Editing a Helical Minibinder Against 8-oxo-dGTP Diphosphatase

A glutamate sits beside leucine, valine and methionine on one helix of 8-oxo-dGTP diphosphatase from Gammaproteobacteria, placing a negative charge at the edge of a greasy patch. This surface is the target of a 73-residue binder with two helices. The structures here are computer models, and every effect on binding is predicted from them rather than measured.

Target sequence: MISVSAAIILDGRKVLLAQRPMHKHQGGKWEFPGGKVENGETPEEALIRECKEEIGIVAISPTLFDSILFDYPEKQVSLQFYLVKKFDGQPKGIEGQKVDWFNIEALGSLSFPEANLKVVESLMRLEL

Starting binder: SKEKLEEFKKKIFNMLQFYINIFKNEFKRFIKKAKKNGKLTPKSVIKFIIKFFKKYLPRFLEYFLKQLAKLLS

Folding the sequences together gives this model.
Amino acid sequence: MISVSAAIILDGRKVLLAQRPMHKHQGGKWEFPGGKVENGETPEEALIRECKEEIGIVAISPTLFDSILFDYPEKQVSLQFYLVKKFDGQPKGIEGQKVDWFNIEALGSLSFPEANLKVVESLMRLEL
Amino acid sequence: SKEKLEEFKKKIFNMLQFYINIFKNEFKRFIKKAKKNGKLTPKSVIKFIIKFFKKYLPRFLEYFLKQLAKLLS
């Protein structure tokens, strides 16, 4: 099993997303920043580390929003989505990826990986 | 008010677009699988569409009615 932590980074009613490079699998789709949980890390620690590494922010008091278990032919993946309402720093794509802020009311026009659809719908339904 | 109406429209179009994108992705996968299995017929397409609407239309209508109630309150 592979464990992945992902960040729902909020600023008011806007959420930060990163775009997959067009040449990679599911290229051009938007996704939440995040990555694999490494040995000796909790999912929350991995979330905080990935925010710093990919986006250049320090997530403050992230809270678990949803957990999704995905069965792939060769492996099982556990995705844990954390809500990040407070952070230090200015978000940017540290690894060169395209990042942008989207109003929650505009998420419906974006293309997401299938694994993210339930979380995106839940976010669109959230009263903030 | 005019502002409440615009917010209602924006939220409805946003959710509608979300389900349209789900349809596009699921339909593409359905077509690919049906072609591979030699089972692509007009009847199978109609069954896919009916199944899709049975699954997703209640969720959209629930959201629509909730937003409409906010507009009218």
């Amino acid at each position: 099993m592979i464990s992945v932590s992902a960040a729902i980074i909020l600023d008011g009613r806007k959420v930060l997303l990163a775009q997959r490079p067009m040449h990679k699998h599911q290229g051009g789709k938007w996704e939440f920043p995040g990555g694999k949980v490494e040995n000796g890390e909790t999912p929350e620690e991995a979330l905080i580390r990935e925010c710093k590494e990919e986006i250049g922010i320090v997530a403050i008091s992230p809270t678990l929003f949803d957990s999704i278990l995905f069965d792939y032919p060769e492996k099982q993946v556990s995705l844990q989505f954390y809500l990040v309402k407070k952070f230090d720093g200015q978000p940017k794509g540290i690894e060169g990826q395209k990042v942008d802020w989207f109003n929650i009311e505009a998420l419906g026009s974006l293309s997401f990986p299938e694994a993210n659809l339930k979380v995106v719908e839940s976010l669109m339904r959230l009263e903030l | 008010s005019k502002e409440k109406l615009e917010e209602f429209k924006k939220k409805i179009f946003n959710m509608l677009q979300f389900y349209i994108n789900i349809f596009k992705n699921e339909f593409k996968r359905f077509i690919k699988k049906a072609k591979k299995n030699g089972k692509l017929t007009p009847k199978s397409v109609i069954k896919f569409i009916i199944k899709f609407f049975k699954k997703y239309l209640p969720r959209f209508l629930e959201y629509f009615l909730k937003q409409l109630a906010k507009l009218l309150s």

Each trial edits the best binder so far, called the parent, and is compared with it. Residues numbered above 100 belong to the target; the rest belong to the binder unless stated otherwise.

Tyr19, on the binder's first helix, hydrogen-bonds to Glu121 and Arg125 and rests against Glu121. What does Y19L do?

Prediction: Computed binding goes down sharply, and the complex cannot be modelled reliably. Leucine's side chain forms no hydrogen bonds, so it probably makes a poor partner for these charged residues. Tyr19 stays.

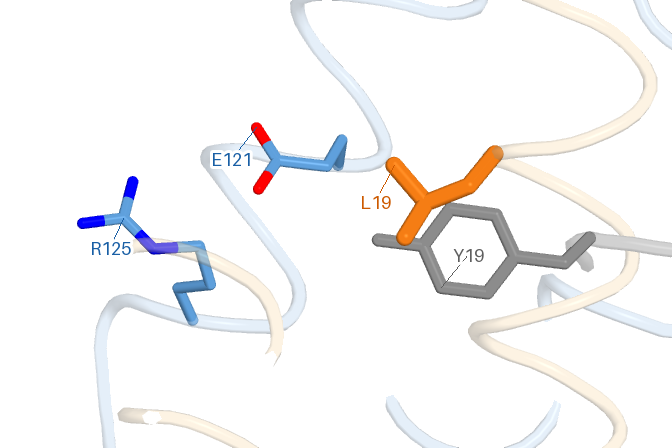
Y19L beside target Glu121 and Arg125, with the old side chain gray, the new one orange and target residues blue. The close-ups each come from a single predicted structure, whose polar contacts are dashed; the text follows the consensus of the predictions, so the two can differ.

Glu26, further along the first helix, has no lasting contact with the target. What comes of reversing its charge with E26R?

Prediction: Predicted affinity increases. Arg26 forms a salt bridge with Glu114, likely turning repulsion between acids into attraction. This design becomes the parent.

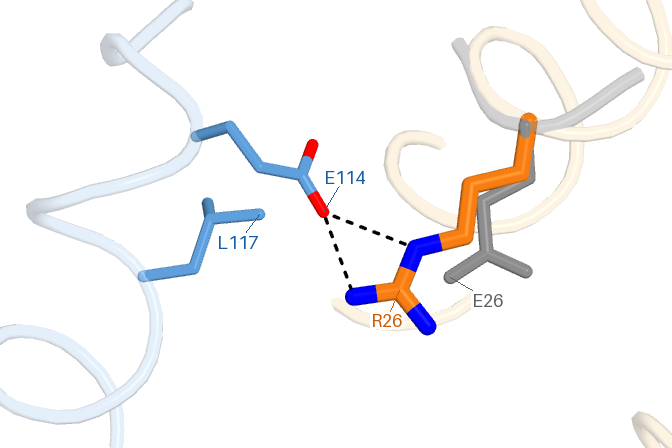
E26R with target Glu114 and Leu117.

Phe18 lies against Gly108, Leu117, Val120, Glu121 and Met124, while Tyr19 bonds to Glu121 and Arg125. Glu7 has no regular partner, and Phe60, on the second helix, grazes Arg125. How do E7L, F18M, Y19F and F60D fare together?

Prediction: The set is predicted to weaken binding greatly, leaving no dependable docking arrangement, and is dropped. Losing the tyrosine hydroxyl or putting an acid in place of hydrophobic Phe60 could contribute, but the effects cannot be separated.

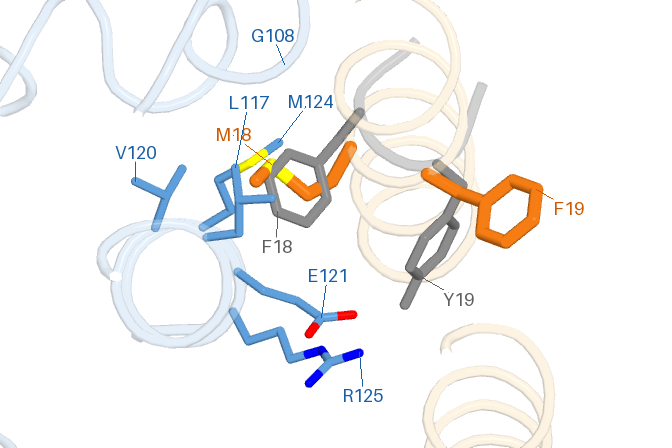
F18M and Y19F with target Gly108, Leu117, Val120, Glu121, Met124 and Arg125.

Phe18 covers the patch formed by Leu117, Val120 and Met124. What if F18Y adds a hydroxyl to its ring?

Prediction: The edit is predicted to be strongly deleterious and is not kept. Tyr18 stays on the patch and hydrogen-bonds to the Leu117 backbone, but leaves Gly108. The new bond may not repay the cost of stripping water from a hydroxyl and fitting it among nonpolar groups.

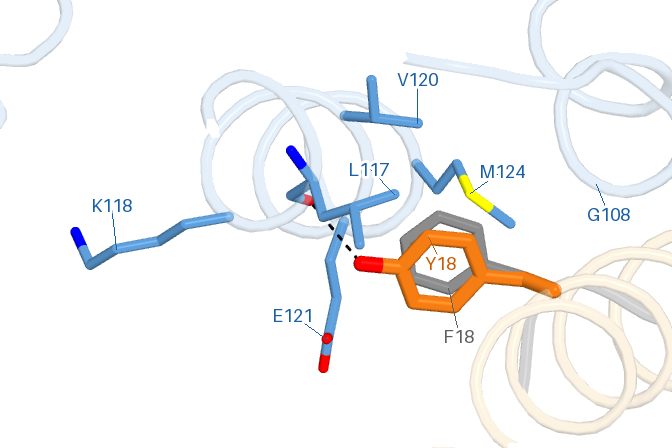
F18Y with target Gly108, Leu117, Val120, Glu121 and Met124.

Asn14 hydrogen-bonds to the backbone of Ile104, Glu105, Leu107 and Gly108. Tyr19 engages Glu121 and Arg125, Arg26 pairs with Glu114, and Tyr63 leans on Arg125. What follows from N14Q, Y19A, R26Y and Y63T?

Prediction: Predicted affinity decreases steeply, and the binder's placement becomes uncertain. Contacts are probably disturbed all along the interface, so no single edit takes the blame. The parent stands.

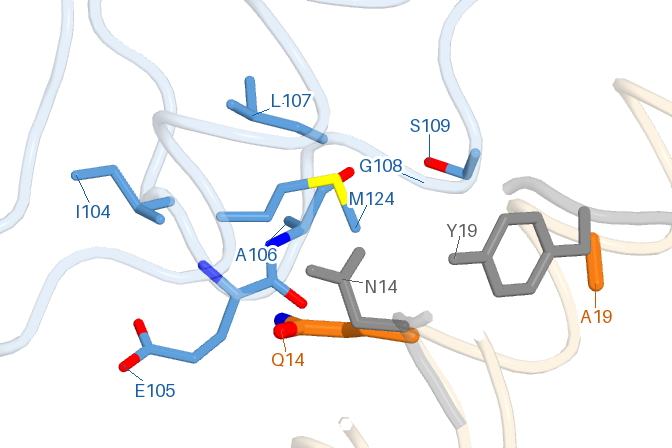
N14Q and Y19A laid onto the parent's pose, with target Ile104 through Ser109 and Met124.

Lys70, near the end of the second helix, forms a salt bridge with Glu127. How does K70N compare?

Prediction: It is predicted to be neutral, and the parent is retained. Asn70 only brushes Glu127, suggesting that the bridge adds little.

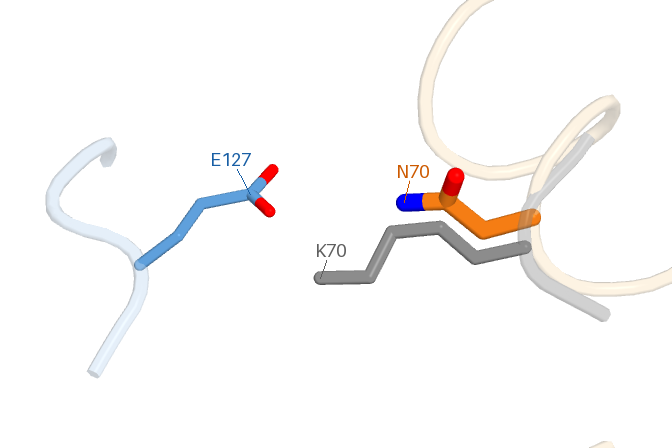
K70N with target Glu127.

Asn14 holds the backbone around Glu105, and Gln17 touches Gly108. On the second helix, Arg59 pairs with Glu121 and hydrogen-bonds to Arg125, while Lys70 pairs with Glu127. What about N14Q, Q17L, R59I and K70Y?

Prediction: Together they are predicted to diminish binding severely, with no trustworthy model of the complex, and are discarded. Glutamine may be too long for asparagine's backbone bonds, and isoleucine cannot form a salt bridge, though neither edit is tested alone.

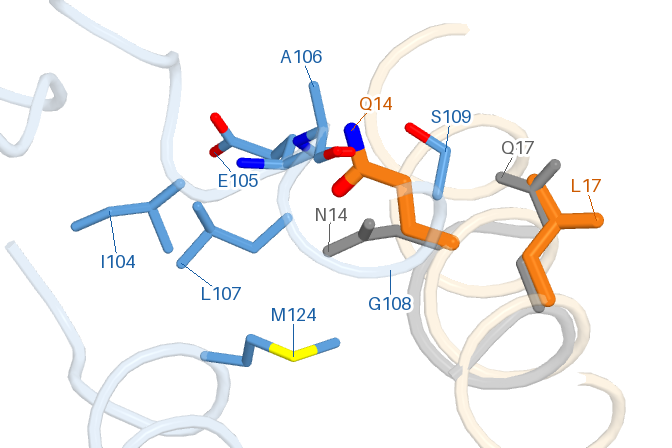
N14Q and Q17L laid onto the parent's pose, with target Ile104 through Ser109 and Met124.

Lys70 still reaches Glu127 in the parent. What happens when K70A trims its side chain to a methyl group?

Prediction: Computed binding is essentially unchanged, so Lys70 remains. Ala70 makes no lasting contact. As with asparagine, the bridge seems dispensable, perhaps because water competes well for charges at an interface's edge.

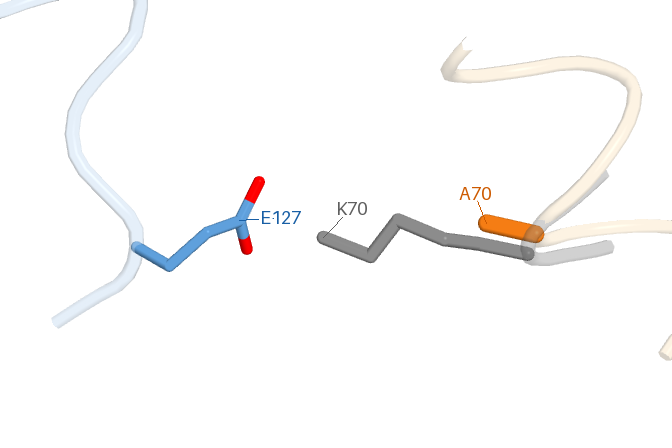
K70A with target Glu127.

Ile22, on the first helix, sits against Leu117. What is the effect of removing a carbon with I22V?

Prediction: The edit is predicted to weaken binding and is set aside. Val22 still meets Leu117, and Lys11 gains contact with Glu105, but Asn14 loses its bonds to Ile104 and Gly108. The smaller side chain may fill the space less well and let the helix shift.

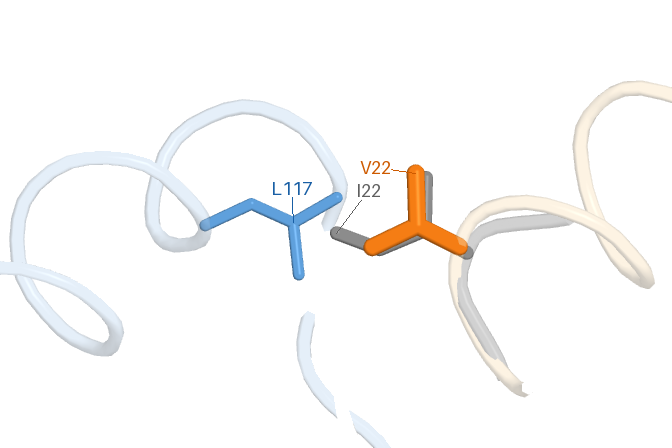
I22V with target Leu117.

Neighboring Asn21 hydrogen-bonds to the backbone of Gly108. How does the design respond to N21I?

Prediction: Computed binding goes far down, so Asn21 stays. Ile21 touches Gly108 without bonding to it, Gln17 loses its contact there, and Asn14 releases Ile104 and Gly108. The amide probably helps align the binder with this stretch of backbone, which a branched hydrocarbon cannot do in the same way.

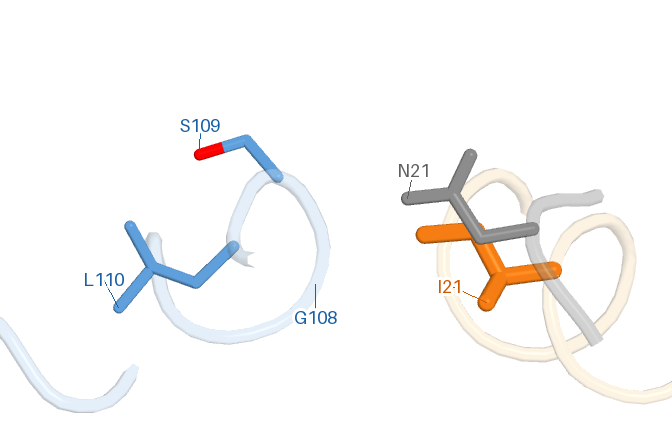
N21I with target Gly108, Ser109 and Leu110.

Phe18 occupies the hydrophobic patch and Ile22 meets Leu117, whereas Asn25 and Lys36 have no consistent target contact. What do the first-helix edits F18L, I22M, N25A and K36R bring?

Prediction: The combination is predicted to boost binding, and all four edits enter the parent. Leu18 nestles against Val120, Glu121 and Met124, Met22 covers Leu117, Ala25 touches Glu114, and Arg36 remains unengaged. Arg29 gains contact with target Phe70, and Lys11 with Glu105. Asn14 trades its bonds to Ile104 and Gly108 for bonding to Ser109. The reshaped face may seat the helix better, but the credit belongs to the group.

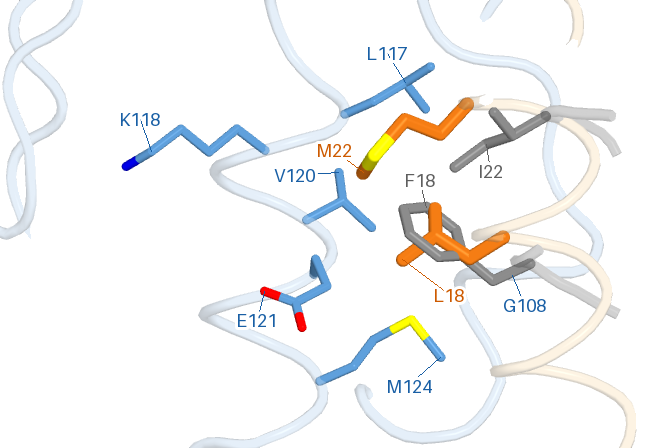
F18L and I22M with target Gly108, Leu117, Val120, Glu121 and Met124.

Lys11 now touches Glu105 near target Arg13, Tyr19 bonds to Glu121, and Lys66 pairs with Glu127. Arg29 lies on target Phe70, bonds to the backbone of target Asp71 and bridges to Glu114. What results from K11L, Y19I, R29L and K66L?

Prediction: The set is predicted to be highly deleterious, and no convincing bound position emerges. Hydrocarbon side chains probably leave the polar partners unsatisfied. None of these edits is kept.

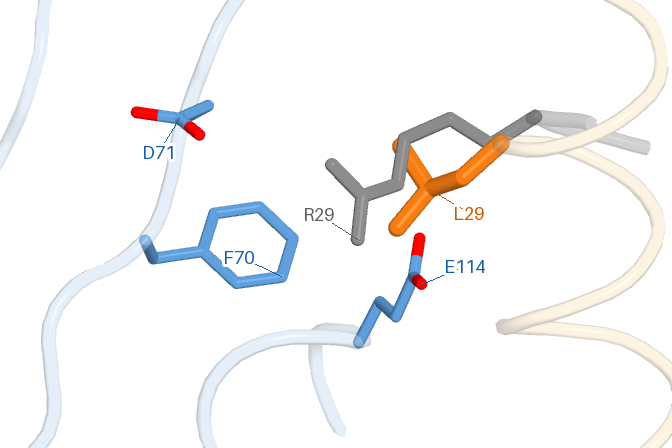
R29L with target Phe70, Asp71 and Glu114.

Arg26 now only skims Glu114 and Lys118, Arg29 and Arg59 bridge to Glu114 and Glu121 respectively, and Tyr63 rests on Arg125. Where do R26S, R29L, R59K and Y63A lead?

Prediction: Predicted affinity decreases greatly, and the binder cannot be placed with confidence. Removing positive charge near Glu114 and the ring beside Arg125 are both plausible causes. The parent is unchanged.

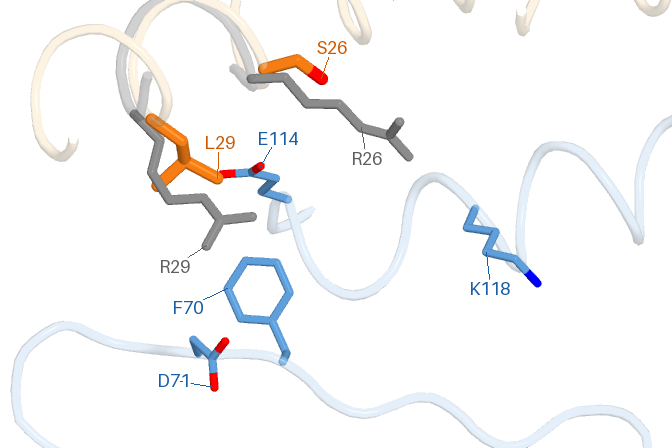
R29L and R26S with target Phe70, Asp71, Glu114 and Lys118.

Gln17 touches Gly108, Leu18 fills the patch, Arg29 spans target Phe70, Asp71 and Glu114, and Glu62 forms a salt bridge with Arg125. How do Q17T, L18F, R29V and E62K turn out?

Prediction: They are predicted to diminish binding sharply and are dropped. Val29 and Lys62 lose touch with the target, and Thr17 barely reaches it, although Arg26 regains its bridge to Glu114. Phe18 recovers the packing it had in earlier parents, so the losses at positions 29 and 62 seem the likelier explanation.

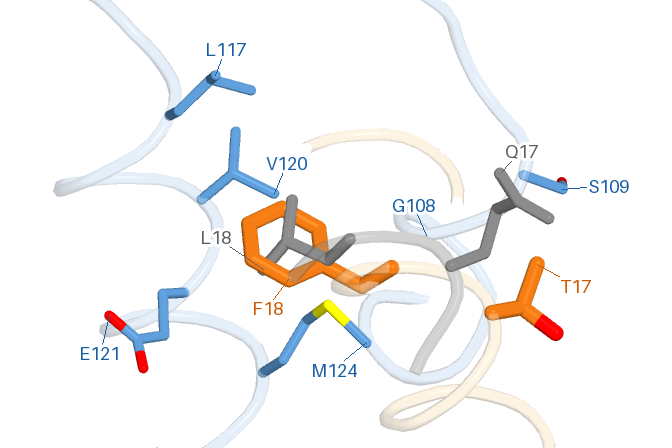
L18F and Q17T with target Gly108, Ser109, Leu117, Val120, Glu121 and Met124.

Arg29 links Glu114 to the target strand carrying Phe70 and Asp71. What does R29H do on its own?

Prediction: Computed binding goes down, and Arg29 is retained. His29 makes only glancing contact with target Asp71 and Glu114. Shorter and mostly uncharged, histidine likely lacks both the reach and the charge for this spot.

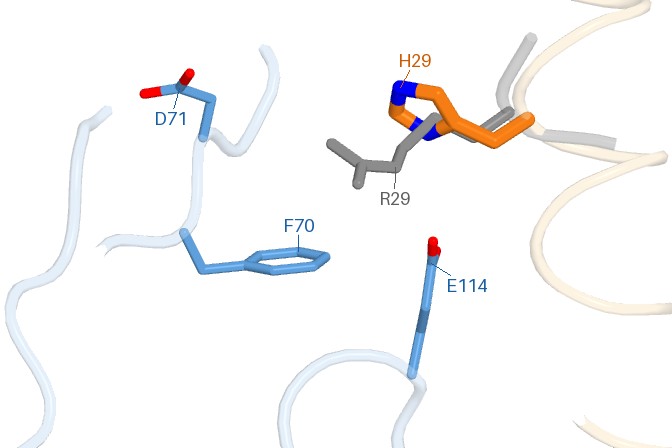
R29H with target Phe70, Asp71 and Glu114.

Glu62, on the second helix, pairs with Arg125. What comes of reversing its charge with E62R?

Prediction: The edit is predicted to weaken binding greatly and is rejected. Arg62 finds no steady partner, and Arg59 no longer lies against Arg125. Another positive charge probably brings repulsion where an acid had balanced the nearby arginines.

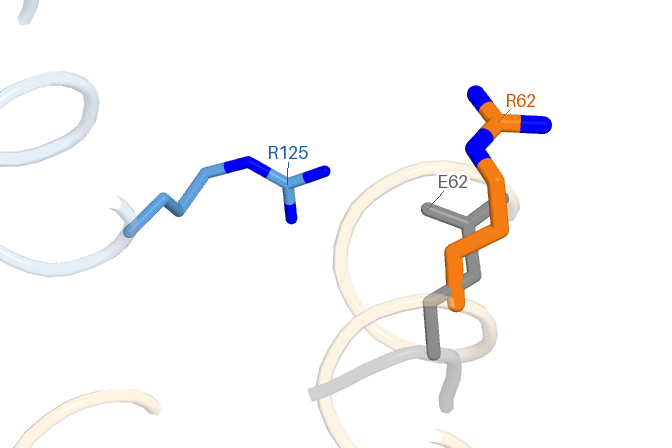
E62R with target Arg125.

Arg26 lightly contacts Glu114 and Lys118. How does R26K fare?

Prediction: The swap is predicted to be neutral, so the parent stands. Lys26 just grazes Glu114. Tyr19 gains a bond to Arg125, while Asn14 loses its bond to the Ser109 backbone and Arg59 its packing against Arg125. Either positive side chain appears to serve at this loosely engaged position.

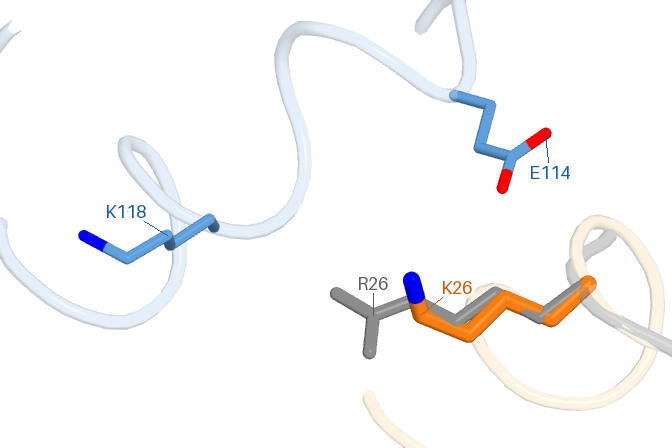
R26K with target Glu114 and Lys118.

The best design overall carries F18L, I22M, N25A, E26R and K36R. It is predicted to bind more strongly than the starting binder, and its interface is modelled with confidence.

Final binder: SKEKLEEFKKKIFNMLQLYINMFKARFKRFIKKAKRNGKLTPKSVIKFIIKFFKKYLPRFLEYFLKQLAKLLS

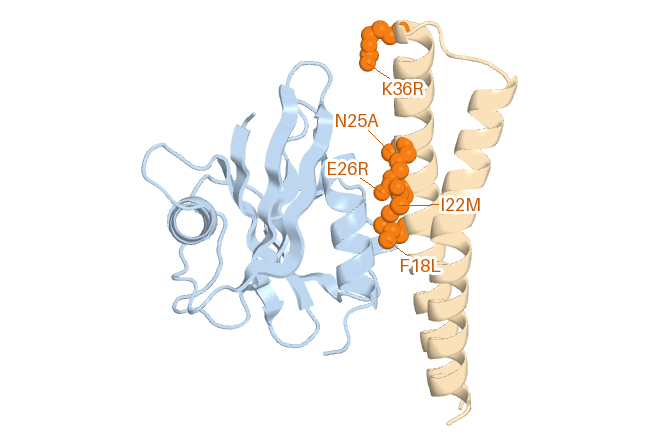
The final complex, with the target pale blue, the binder pale orange and side chains that differ from the start as orange spheres.

The predictions favor a nonpolar center surrounded by well-matched polar groups. Leu18 and Met22, favored as part of a set that includes Ala25, join Met15 in covering target Leu117, Val120 and Met124. Around them, the models prefer tyrosine at 19 for Glu121, arginine at 29 for Glu114 and the nearby strand, an acid at 62 for Arg125, a positive charge at 26 and asparagine at 21. Asn14, Arg59 and Tyr63 also look worth keeping, though they are edited only in groups, while position 70 tolerates losing its charge.

The predictions argue against adding a hydroxyl at 18, shrinking 22, placing a positive charge at 62, or replacing the hydrogen-bonding side chains around the center with plain hydrocarbon.